Substitutions in an antibody Fv modelled against human USP19

The starting design is an antibody Fv that sits, mostly through its heavy chain, on the strands and neighbouring loops of a domain from human ubiquitin carboxyl-terminal hydrolase 19 (USP19). All structures and binding outcomes here come from computed predictions, and none is measured.

Target sequence: LAFVKNDSYEKGPDSVVVHVYVKEICRDTSRVLFREQDFTLIFQTRDGNFLRLHPGCGPHTTFRWQVKLRNLIEPEQCTFCFTASRIDICLRKRQSQRWGGLE

Starting design: VH: QVQLVQSGAEVKKPGSSVKVSCKASGYTFEVYAISWVRQAPGQGLEWMGGIIPIFGTANYAQKFQGRVTITADKSTSTAYMELSSLRSEDTAVYYCARTYEFDDSEYYFDYWGQGTTVTVSS VL: QSVLTQPPSASGTPGQRVTISCSGSSSNIGSNYVNWYQQLPGTAPKLLIYDNNYRPSGVPDRFSGSKSGTSASLAISGLQSEDEADYYCAAWDDSLSGYVFGGGIKLTVL

Backbone model:
């Protein structure tokens, strides 16, 4: 499992946004899977700064990062987007309430 | 709200091929795998293979390697399974199933299609 | 011959607890998560338990799963008539590079 630099914030009553700071994600081999109380980022990257933190790994290594969430989400309403500099994950809360934290 | 809707029943002769479709809705089609599982009359479940549509490559159970082709069309959110050189023992109900696949150790089918009956007889 | 071994049948009476077994090997249950599927007569299978012991939303908490070594169990407490179905254990098998099911067990509620 990977260690990734990340942050998150609540966007209104219904959503949590998670940013994952890994560059140069390989879009053809990378994805996010959602379940009712977790998500898993599966990815490959050429980000040299990231790879230096993971000795023995390279651009063909498949990294996995799973987060067990504080509260329930609606998996089929969650989305993700790969950008040049990071991965954006939008979680749809099942209940419109403040979480006070991601995990 | 996740739905997998399969094509209708087929009657085929030995030696021919069948292609079954599985149209997905209610989720992000390309990021979850679709697997194909069959069940002969009065028998258990048998995994045939699957595909992760974003990758476009399929994996197959060894028993079916060379006879089965699994594909996905991202633009229509539809997966296909084609089984060639049909024999009478291929008579079965064929299911598609959305697959949660993290790696080899975590692999299961959380939503299933209604099944497609394929009968192979002369 | 199924890679995972299940007894062919089991029975119980309403309100009782029934345990359904599944036996595998180090290449499947011993190394990988076990999942369980319920198949009611004439219907598609339905995911009942994933990752050894987790229930999807909508599955009653009277269903529980466990795993020890190369064996797994599904327990059904407070047995009800609608629990009459076929039950399959399943797991990825590293040696076969494929997903394997048990032979299925027919549960009868008397």
């Amino acid at each position: 499992l990977a260690f990734v630099k990340n942050d998150s914030y609540e966007k209104g009553p219904d959503s949590v946004v998670v940013h994952v700071y890994v560059k140069e994600i390989c879009r053809d081999t990378s994805r996010v899977l959602f379940r009712e109380q977790d998500f898993t980022l599966i990815f490959q990257t050429r980000d040299g700064n990231f790879l230096r933190l993971h000795p023995g790994c390279g651009p063909h290594t498949t990294f996995r990062w799973q987060v067990k969430l504080r509260n329930l989400i609606e998996p089929e309403q969650c989305t993700f987007c790969f950008t040049a500099s990071r991965i954006d994950i939008c979680l749809r809360k099942r209940q419109s309430q403040r979480w006070g934290g991601l995990e | 709200q996740v739905q997998l809707v399969q094509s209708g029943a087929e009657v085929k002769k030995p030696g021919s091929s069948v292609k079954v479709s599985c149209k997905a809705s209610g989720y992000t089609f390309e990021v979850y795998a679709i697997s194909w599982v069959r069940q002969a009359p009065g028998q258990g479940l048998e995994w045939m293979g699957g595909i992760i549509p974003i990758f476009g490559t399929a994996n197959y159970a060894q028993k079916f390697q060379g006879r089965v082709t699994i594909t996905a069309d991202k633009s229509t959110s539809t997966a296909y399974m084609e089984l060639s050189s049909l024999r009478s023992e291929d008579t079965a109900v064929y299911y598609c199933a959305r697959t949660y696949e993290f790696d080899d150790s975590e692999y299961y089918f959380d939503y299933w299609g209604q099944g497609t009956t394929v009968t192979v007889s002369s | 011959q199924s890679v995972l071994t299940q007894p062919p049948s089991a029975s119980g009476t309403p309100g009782q607890r029934v345990t359904i077994s599944c036996s595998g090997s180090s290449s499947n249950i011993g190394s990988n998560y076990v999942n369980w599927y319920q198949q009611l007569p004439g219907t598609a299978p339905k995911l009942l338990i994933y990752d050894n012991n987790y229930r999807p939303s909508g599955v009653p908490d009277r269903f529980s799963g466990s795993k020890s070594g190369t064996s797994a169990s599904l327990a059904i407490s407070g047995l009800q008539s609608e629990d009459e179905a076929d039950y399959y254990c399943a797991a990825w098998d590293d040696s076969l590079s494929g997903y394997v099911f048990g032979g299925g067990i027919k549960l009868t509620v008397l």

Numbering is sequential along each chain. Antibody residues are marked heavy or light, and all others belong to the target.

Target Arg35 forms salt bridges with heavy Glu106 and light Asp51, hydrogen-bonds to heavy Tyr108, and lies against heavy Tyr100 and light Tyr50. Target Arg31 meets heavy Val31, heavy Ile52 and heavy Glu101. Heavy Phe102 covers Thr40, Ile42 and Arg64, while heavy Tyr32 rests on Leu33 and heavy Arg98 pairs with Glu76.

Trial 1 combines heavy Ile54Asp, Phe102Asp and Glu106Tyr. As a result, predicted affinity decreases sharply from that of the starting design, the first baseline. The variant cannot be placed reliably. Removing both the ring over Ile42 and a charged partner of Arg35 plausibly contributes.

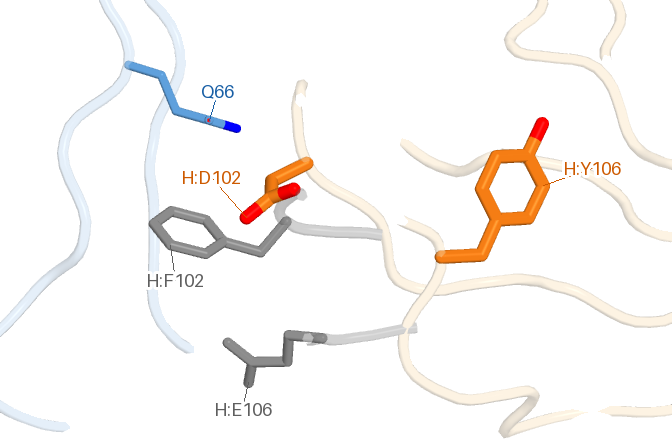
Heavy Phe102Asp and Glu106Tyr near target Gln66, with the old binder overlaid on the new pose, old side chains gray, new ones orange and target residues blue. Each close-up shows one of several predicted models, with close polar atoms joined by dashes; only those that persist from model to model count as bonds in the text.

In trial 2, heavy Val31Asn with Phe102Tyr is predicted to be strongly unfavorable for binding. Both add polarity at packing sites, the first by Arg31 and Phe80, the second by Thr40 and Ile42. No dependable pose emerges to show which matters.

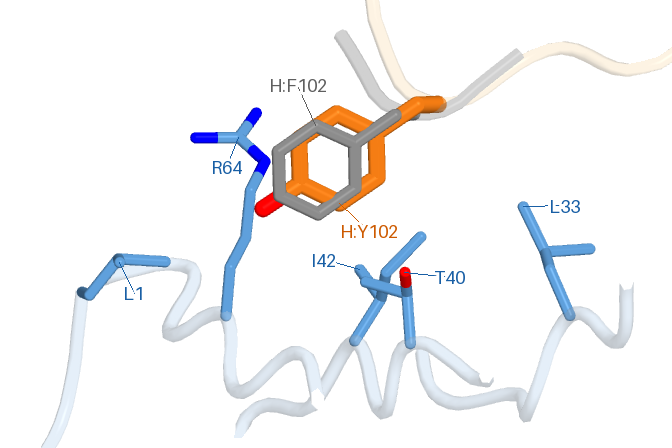
Heavy Phe102Tyr with target Leu33, Thr40, Ile42 and Arg64.

In trial 3, the heavy Thr28Ile and Asp103Gly variant probably binds worse, going by the prediction. The isoleucine only grazes Cys78 and Phe80, where threonine had no steady partner, and glycine gives up a faint contact with Arg64. Heavy Phe55 gains packing on Arg31, so the contacts offer no clear explanation.

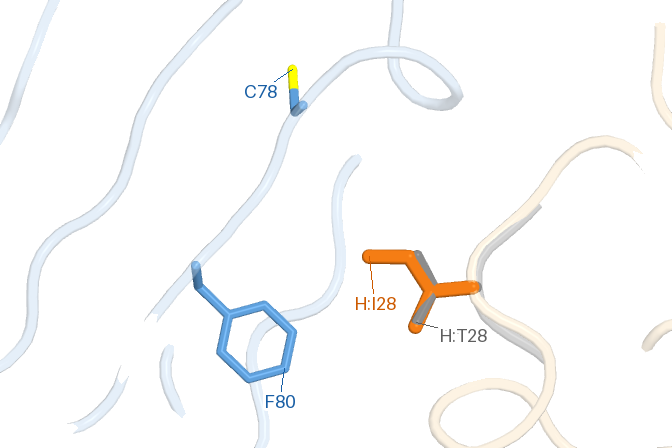
Heavy Thr28Ile beside target Cys78 and Phe80.

With heavy Val31Asn and light Ser57Arg in place in trial 4, predicted binding stays about level, and the baseline is retained. The asparagine still touches Phe80 but trades packing on Arg31 for a backbone hydrogen bond. The arginine loses serine's backbone bond to Glu36 and gains a salt bridge to Glu74, while approaching the like charge of Arg94. These effects may cancel.

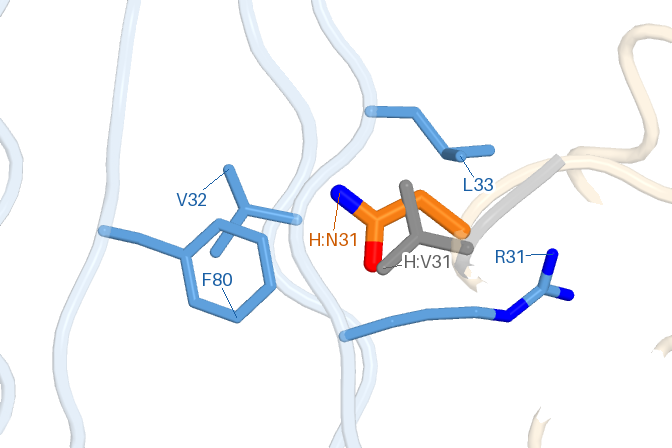
Heavy Val31Asn with target Arg31, Val32, Leu33 and Phe80.

In trial 5, as a result of heavy Ile54Thr and Phe102Tyr, computed affinity decreases. The isoleucine had skimmed Arg27, Asp28 and Ser30, and the phenylalanine had packed on the strands. The new pose is too uncertain to explain the loss.

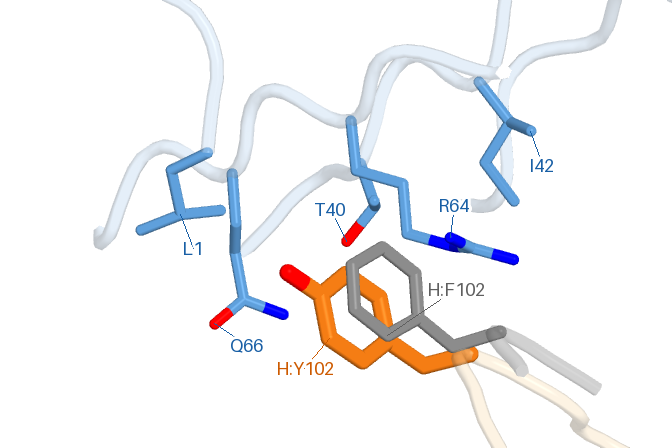
Heavy Phe102Tyr with target Thr40, Ile42, Arg64 and Gln66.

In trial 6, heavy Phe55Trp with light Ser57Arg is predicted to be slightly favorable for binding, and both enter the baseline. Tryptophan keeps the packing on Thr29 and adds a hydrogen bond to its backbone, which a phenylalanine ring cannot donate. The arginine again pairs with Glu74, this time preserving the backbone bond to Glu36.

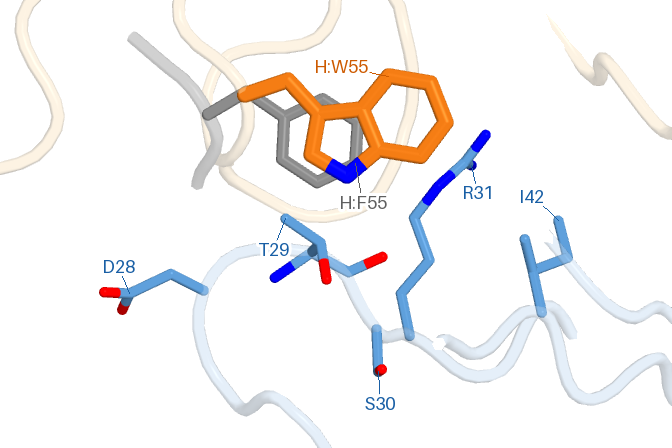
Heavy Phe55Trp with target Asp28, Thr29, Ser30, Arg31 and Ile42.

In trial 7, the heavy Gly26His, Ile52Lys, Tyr100Gln and Glu101Gln variant is expected to bind far worse. It finds no convincing pose. Lysine puts a positive charge where isoleucine lay against Arg31, and heavy Tyr100Gln removes the ring covering Leu33 and Arg35. Either could be costly.

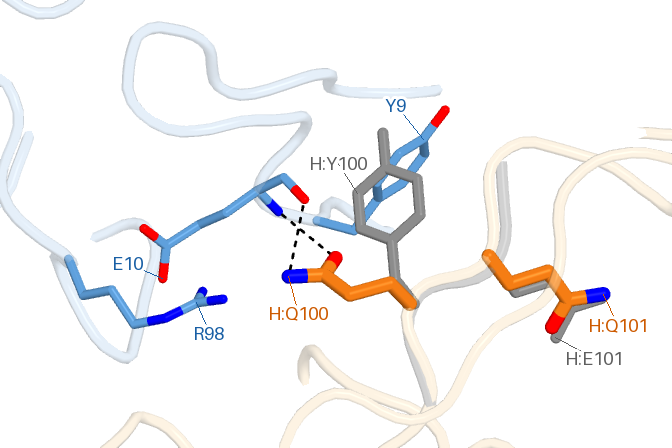
Heavy Tyr100Gln and Glu101Gln near target Tyr9, Glu10 and Arg98, with the old binder overlaid on the new pose.

Trial 8 makes heavy Val31Arg, Glu101Ile and Tyr108Trp, plus light Arg57Gln. With these in place, modelled binding falls steeply, and the pose is unreliable. Possible causes include repulsion from Arg31, removal of the hydroxyl that served Arg35, and loss of the charge paired with Glu74.

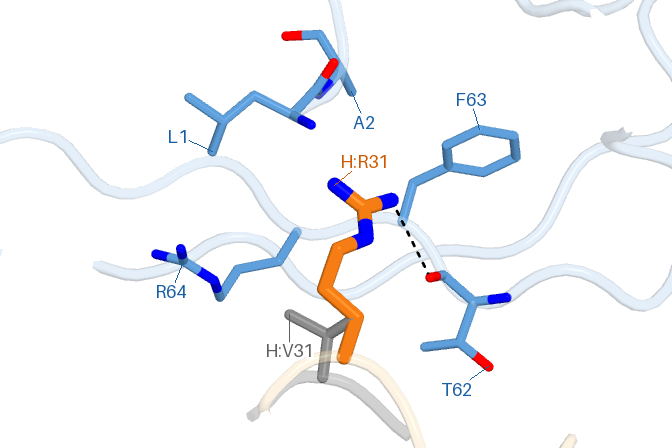
Heavy Val31Arg near target Thr62, Phe63 and Arg64, with the old binder overlaid on the new pose.

Trial 9 combines heavy Thr28Tyr, Val31Gln, Trp55Phe and Asp103Gly with light Tyr54Glu. As a result, predicted affinity increases slightly, and all five carry forward. The new tyrosine reaches Thr79 and Phe80, which threonine did not. Glutamine keeps valine's contacts with Arg31 and Phe80 and adds a hydrogen bond to the Val32 backbone. These gains may outweigh the lost hydrogen bonds from heavy Trp55 to Thr29 and heavy Phe102 to Arg64. The other two positions make little or no contact.

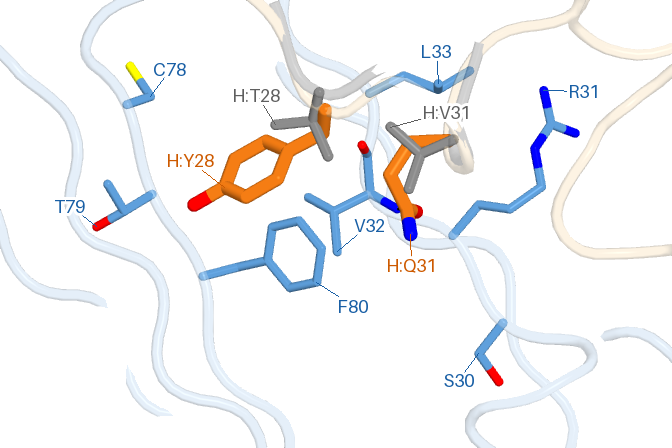
Heavy Val31Gln and Thr28Tyr with target Arg31, Val32, Thr79 and Phe80.

In trial 10, heavy Gln31Asn with Phe102Trp is computed to be unfavorable for binding. The shorter amide loses the Arg31 packing and the Val32 bond, while tryptophan, though larger, drops the contact with Gln66. Heavy Tyr28 also comes away from Phe80.

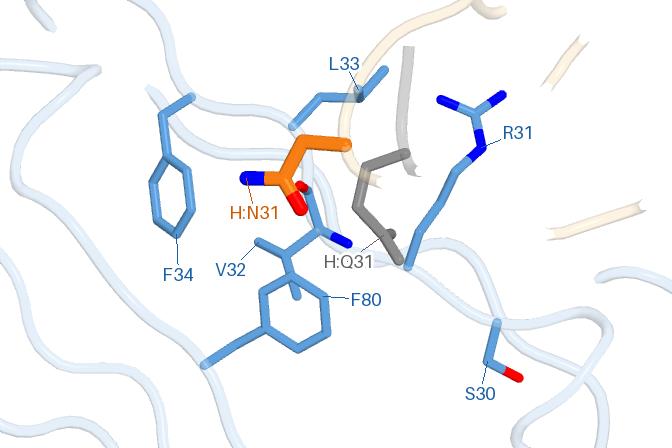
Heavy Gln31Asn with target Arg31, Val32, Phe34 and Phe80.

In trial 11, the heavy Ile54Arg variant is predicted to bind far worse, with no settled pose. In this baseline the isoleucine packs against Asp28 and Arg31, so a long, positive side chain may crowd the site or repel Arg31.

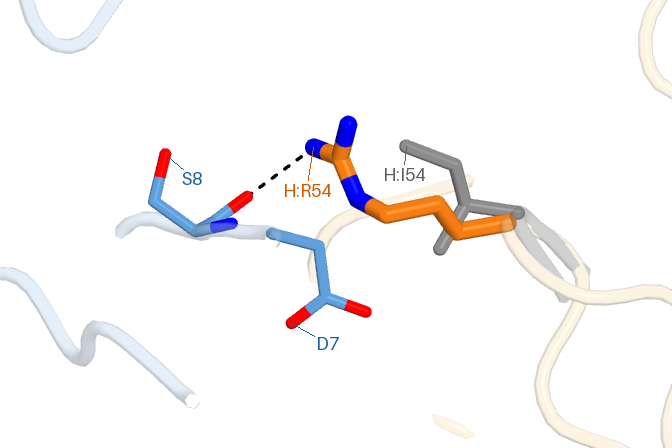
Heavy Ile54Arg near target Asp7 and Ser8, with the old binder overlaid on the new pose.

With heavy Phe55Trp, Phe102Tyr and Gly103Asp in place in trial 12, predicted binding rises greatly, and this becomes the baseline. Tryptophan regains the Thr29 backbone bond and extends its packing to Ile42. The tyrosine leaves Ile42, stays on Thr40, Arg64 and Gln66, and restores the backbone bond to Arg64. Heavy Tyr100 gains a hydrogen bond to Gln66, while the aspartate has no lasting contact. Heavy Phe102Tyr also appears in trials 2 and 5, so its value may depend on its neighbours.

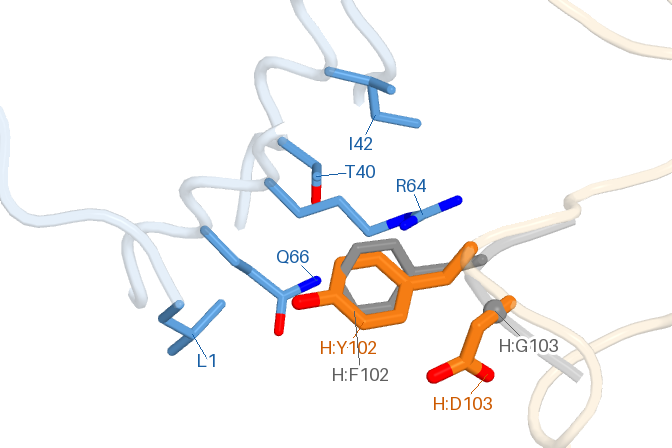
Heavy Phe102Tyr and Gly103Asp with target Thr40, Ile42, Arg64 and Gln66.

In trial 13, as a result of heavy Ile52Glu, computed affinity decreases sharply, and the placement becomes uncertain. An acid might seem a natural partner for Arg31, but the isoleucine's nonpolar packing against that residue appears to matter more.

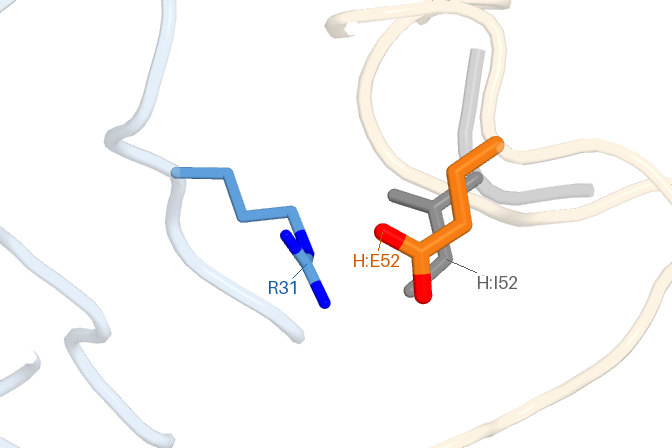
Heavy Ile52Glu with target Arg31.

In trial 14, heavy Gln31Asn with Ile54Tyr is predicted to be strongly unfavorable for binding. The tyrosine leaves Asp28 and spreads over Ser30, Arg31, Phe80 and Phe82, while asparagine exchanges all of glutamine's contacts for Phe34. Heavy Tyr28 loses Phe80 and heavy Tyr32 loses Leu33, suggesting that the added bulk displaces the adjacent loop.

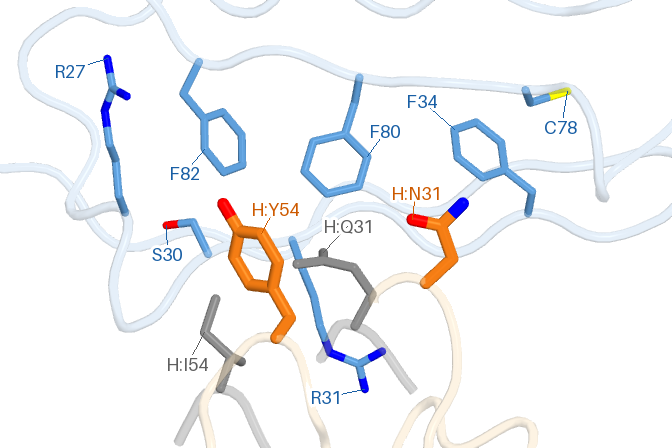
Heavy Ile54Tyr and Gln31Asn with target Ser30, Arg31, Phe34, Phe80 and Phe82.

In trial 15, the heavy Glu30Ser, Gln31Asn and Trp55Phe variant is expected to bind far worse. No trustworthy pose is found. The glutamate had no steady contact, so the likelier costs lie in replacing the side chains bonded to the Val32 and Thr29 backbones.

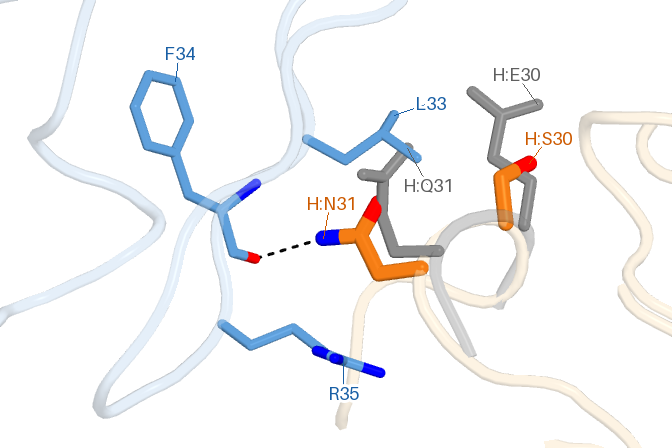
Heavy Gln31Asn and Glu30Ser near target Leu33, Phe34 and Arg35, with the old binder overlaid on the new pose.

With heavy Gly50Arg and Asp104Ser in place in trial 16, modelled binding rises slightly, and both join the baseline. Neither position steadily touches the target before or after, and heavy Glu101 loses its salt bridge to Arg31. The contacts do not explain this gain.

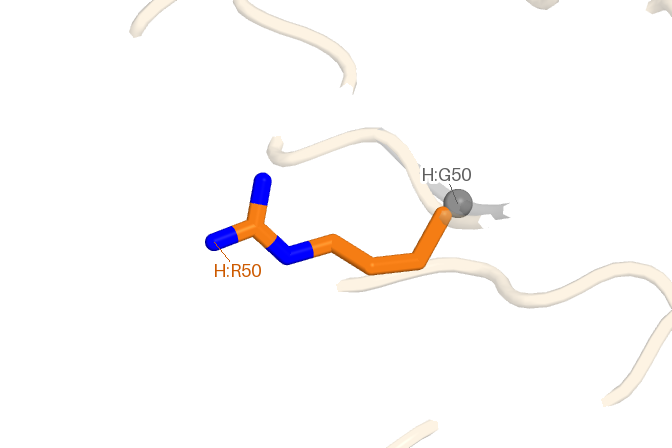
Heavy Gly50Arg, with no target residue near enough to draw.

In trial 17, as a result of heavy Tyr32Trp and Glu101Val, predicted affinity decreases. Tryptophan stays on Leu33 but lacks tyrosine's hydrogen bond to the Phe34 backbone. Valine gains a backbone bond to Arg31, which glutamate only brushed. Other contacts shift both ways, with heavy Glu106 pairing with Arg64, heavy Trp55 leaving Ile42 and heavy Tyr100 losing its Gln66 bond.

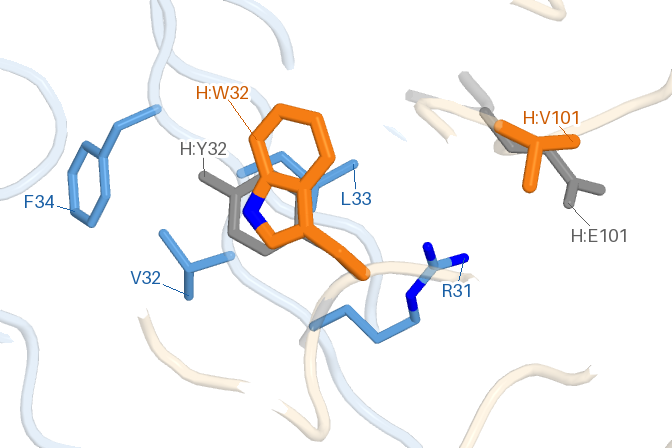
Heavy Tyr32Trp and Glu101Val with target Arg31, Val32, Leu33 and Phe34.

In trial 18, heavy Ile54Asn is computed to be unfavorable for binding. Asparagine hydrogen-bonds to the Arg27 and Ser30 backbones but gives up packing on Arg31. Next door, heavy Trp55 gains a backbone bond to Asp28 while losing its Thr29 bond and its packing on Arg31 and Ile42. The new polar contacts apparently fail to repay those losses.

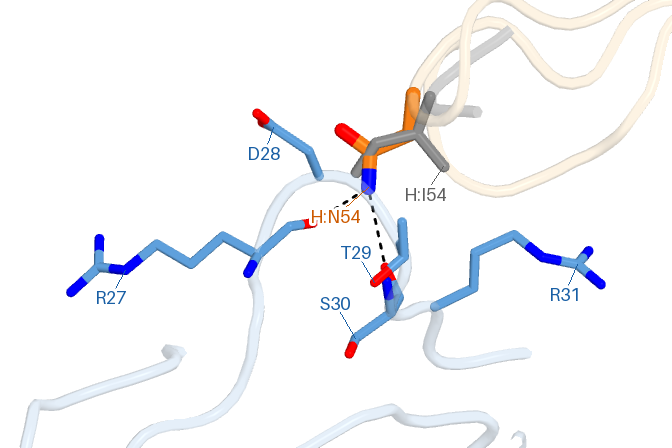
Heavy Ile54Asn with target Arg27 through Arg31.

In trial 19, the heavy Tyr28Lys, Gln31Asn and Ile54Thr variant is predicted to bind worse. Lysine bonds to the Phe80 backbone but leaves Thr79. Asparagine keeps both of glutamine's hydrogen bonds, yet neither it nor the threonine packs firmly on Arg31, which again suggests that packing there matters. Heavy Tyr100 also loses its Gln66 bond.

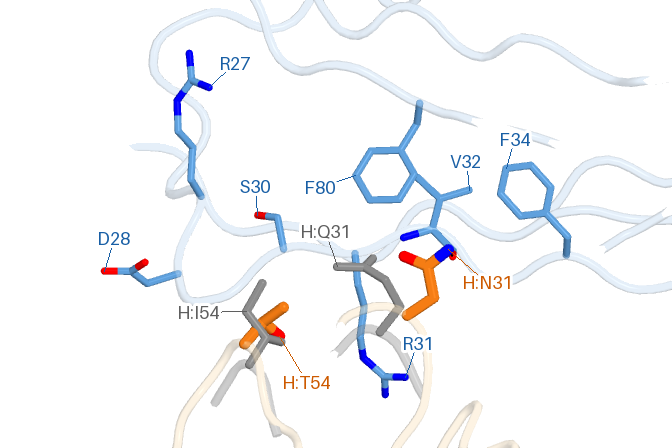
Heavy Gln31Asn and Ile54Thr with target Asp28, Ser30, Arg31, Val32 and Phe80.

The best design is the baseline from trial 16, predicted to bind far better than the start, with a confidently modelled interface. It carries heavy Thr28Tyr, Val31Gln, Gly50Arg, Phe55Trp, Phe102Tyr and Asp104Ser, and light Tyr54Glu and Ser57Arg.

Final design: VH: QVQLVQSGAEVKKPGSSVKVSCKASGYYFEQYAISWVRQAPGQGLEWMGRIIPIWGTANYAQKFQGRVTITADKSTSTAYMELSSLRSEDTAVYYCARTYEYDSSEYYFDYWGQGTTVTVSS VL: QSVLTQPPSASGTPGQRVTISCSGSSSNIGSNYVNWYQQLPGTAPKLLIYDNNERPRGVPDRFSGSKSGTSASLAISGLQSEDEADYYCAAWDDSLSGYVFGGGIKLTVL

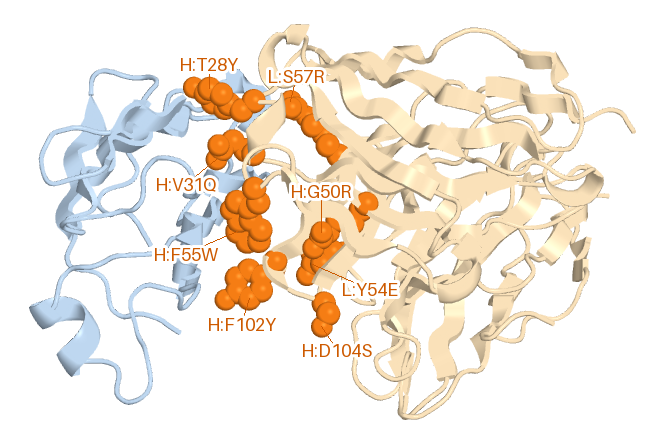
The whole final complex, with the target pale blue, the binder pale orange and side chains that differ from the start as orange spheres.

The predictions favor a binder that treats two target arginines differently. Arg35 takes acidic and hydroxyl partners in heavy Glu106, light Asp51 and heavy Tyr108, with the ring of heavy Tyr100 alongside. Arg31 takes close packing from heavy Gln31, Ile52, Ile54 and Trp55. Around these, the favored side chains are mostly aromatic: heavy Tyr28 on Phe80, heavy Tyr102 across Thr40, Arg64 and Gln66, and heavy Tyr32 and Trp55, which both pack and hydrogen-bond to the target backbone. Heavy Arg98 and light Arg57 pair with Glu76 and Glu74, respectively.

Every predicted gain comes from a combination, so individual credit remains uncertain. The clearest things to avoid, each tested alone, are glutamate at heavy position 52 and arginine or asparagine at heavy position 54. Shortening heavy Gln31 to asparagine also accompanies weaker predicted binding every time, so the models argue against giving up packing on target Arg31, even in exchange for hydrogen bonds.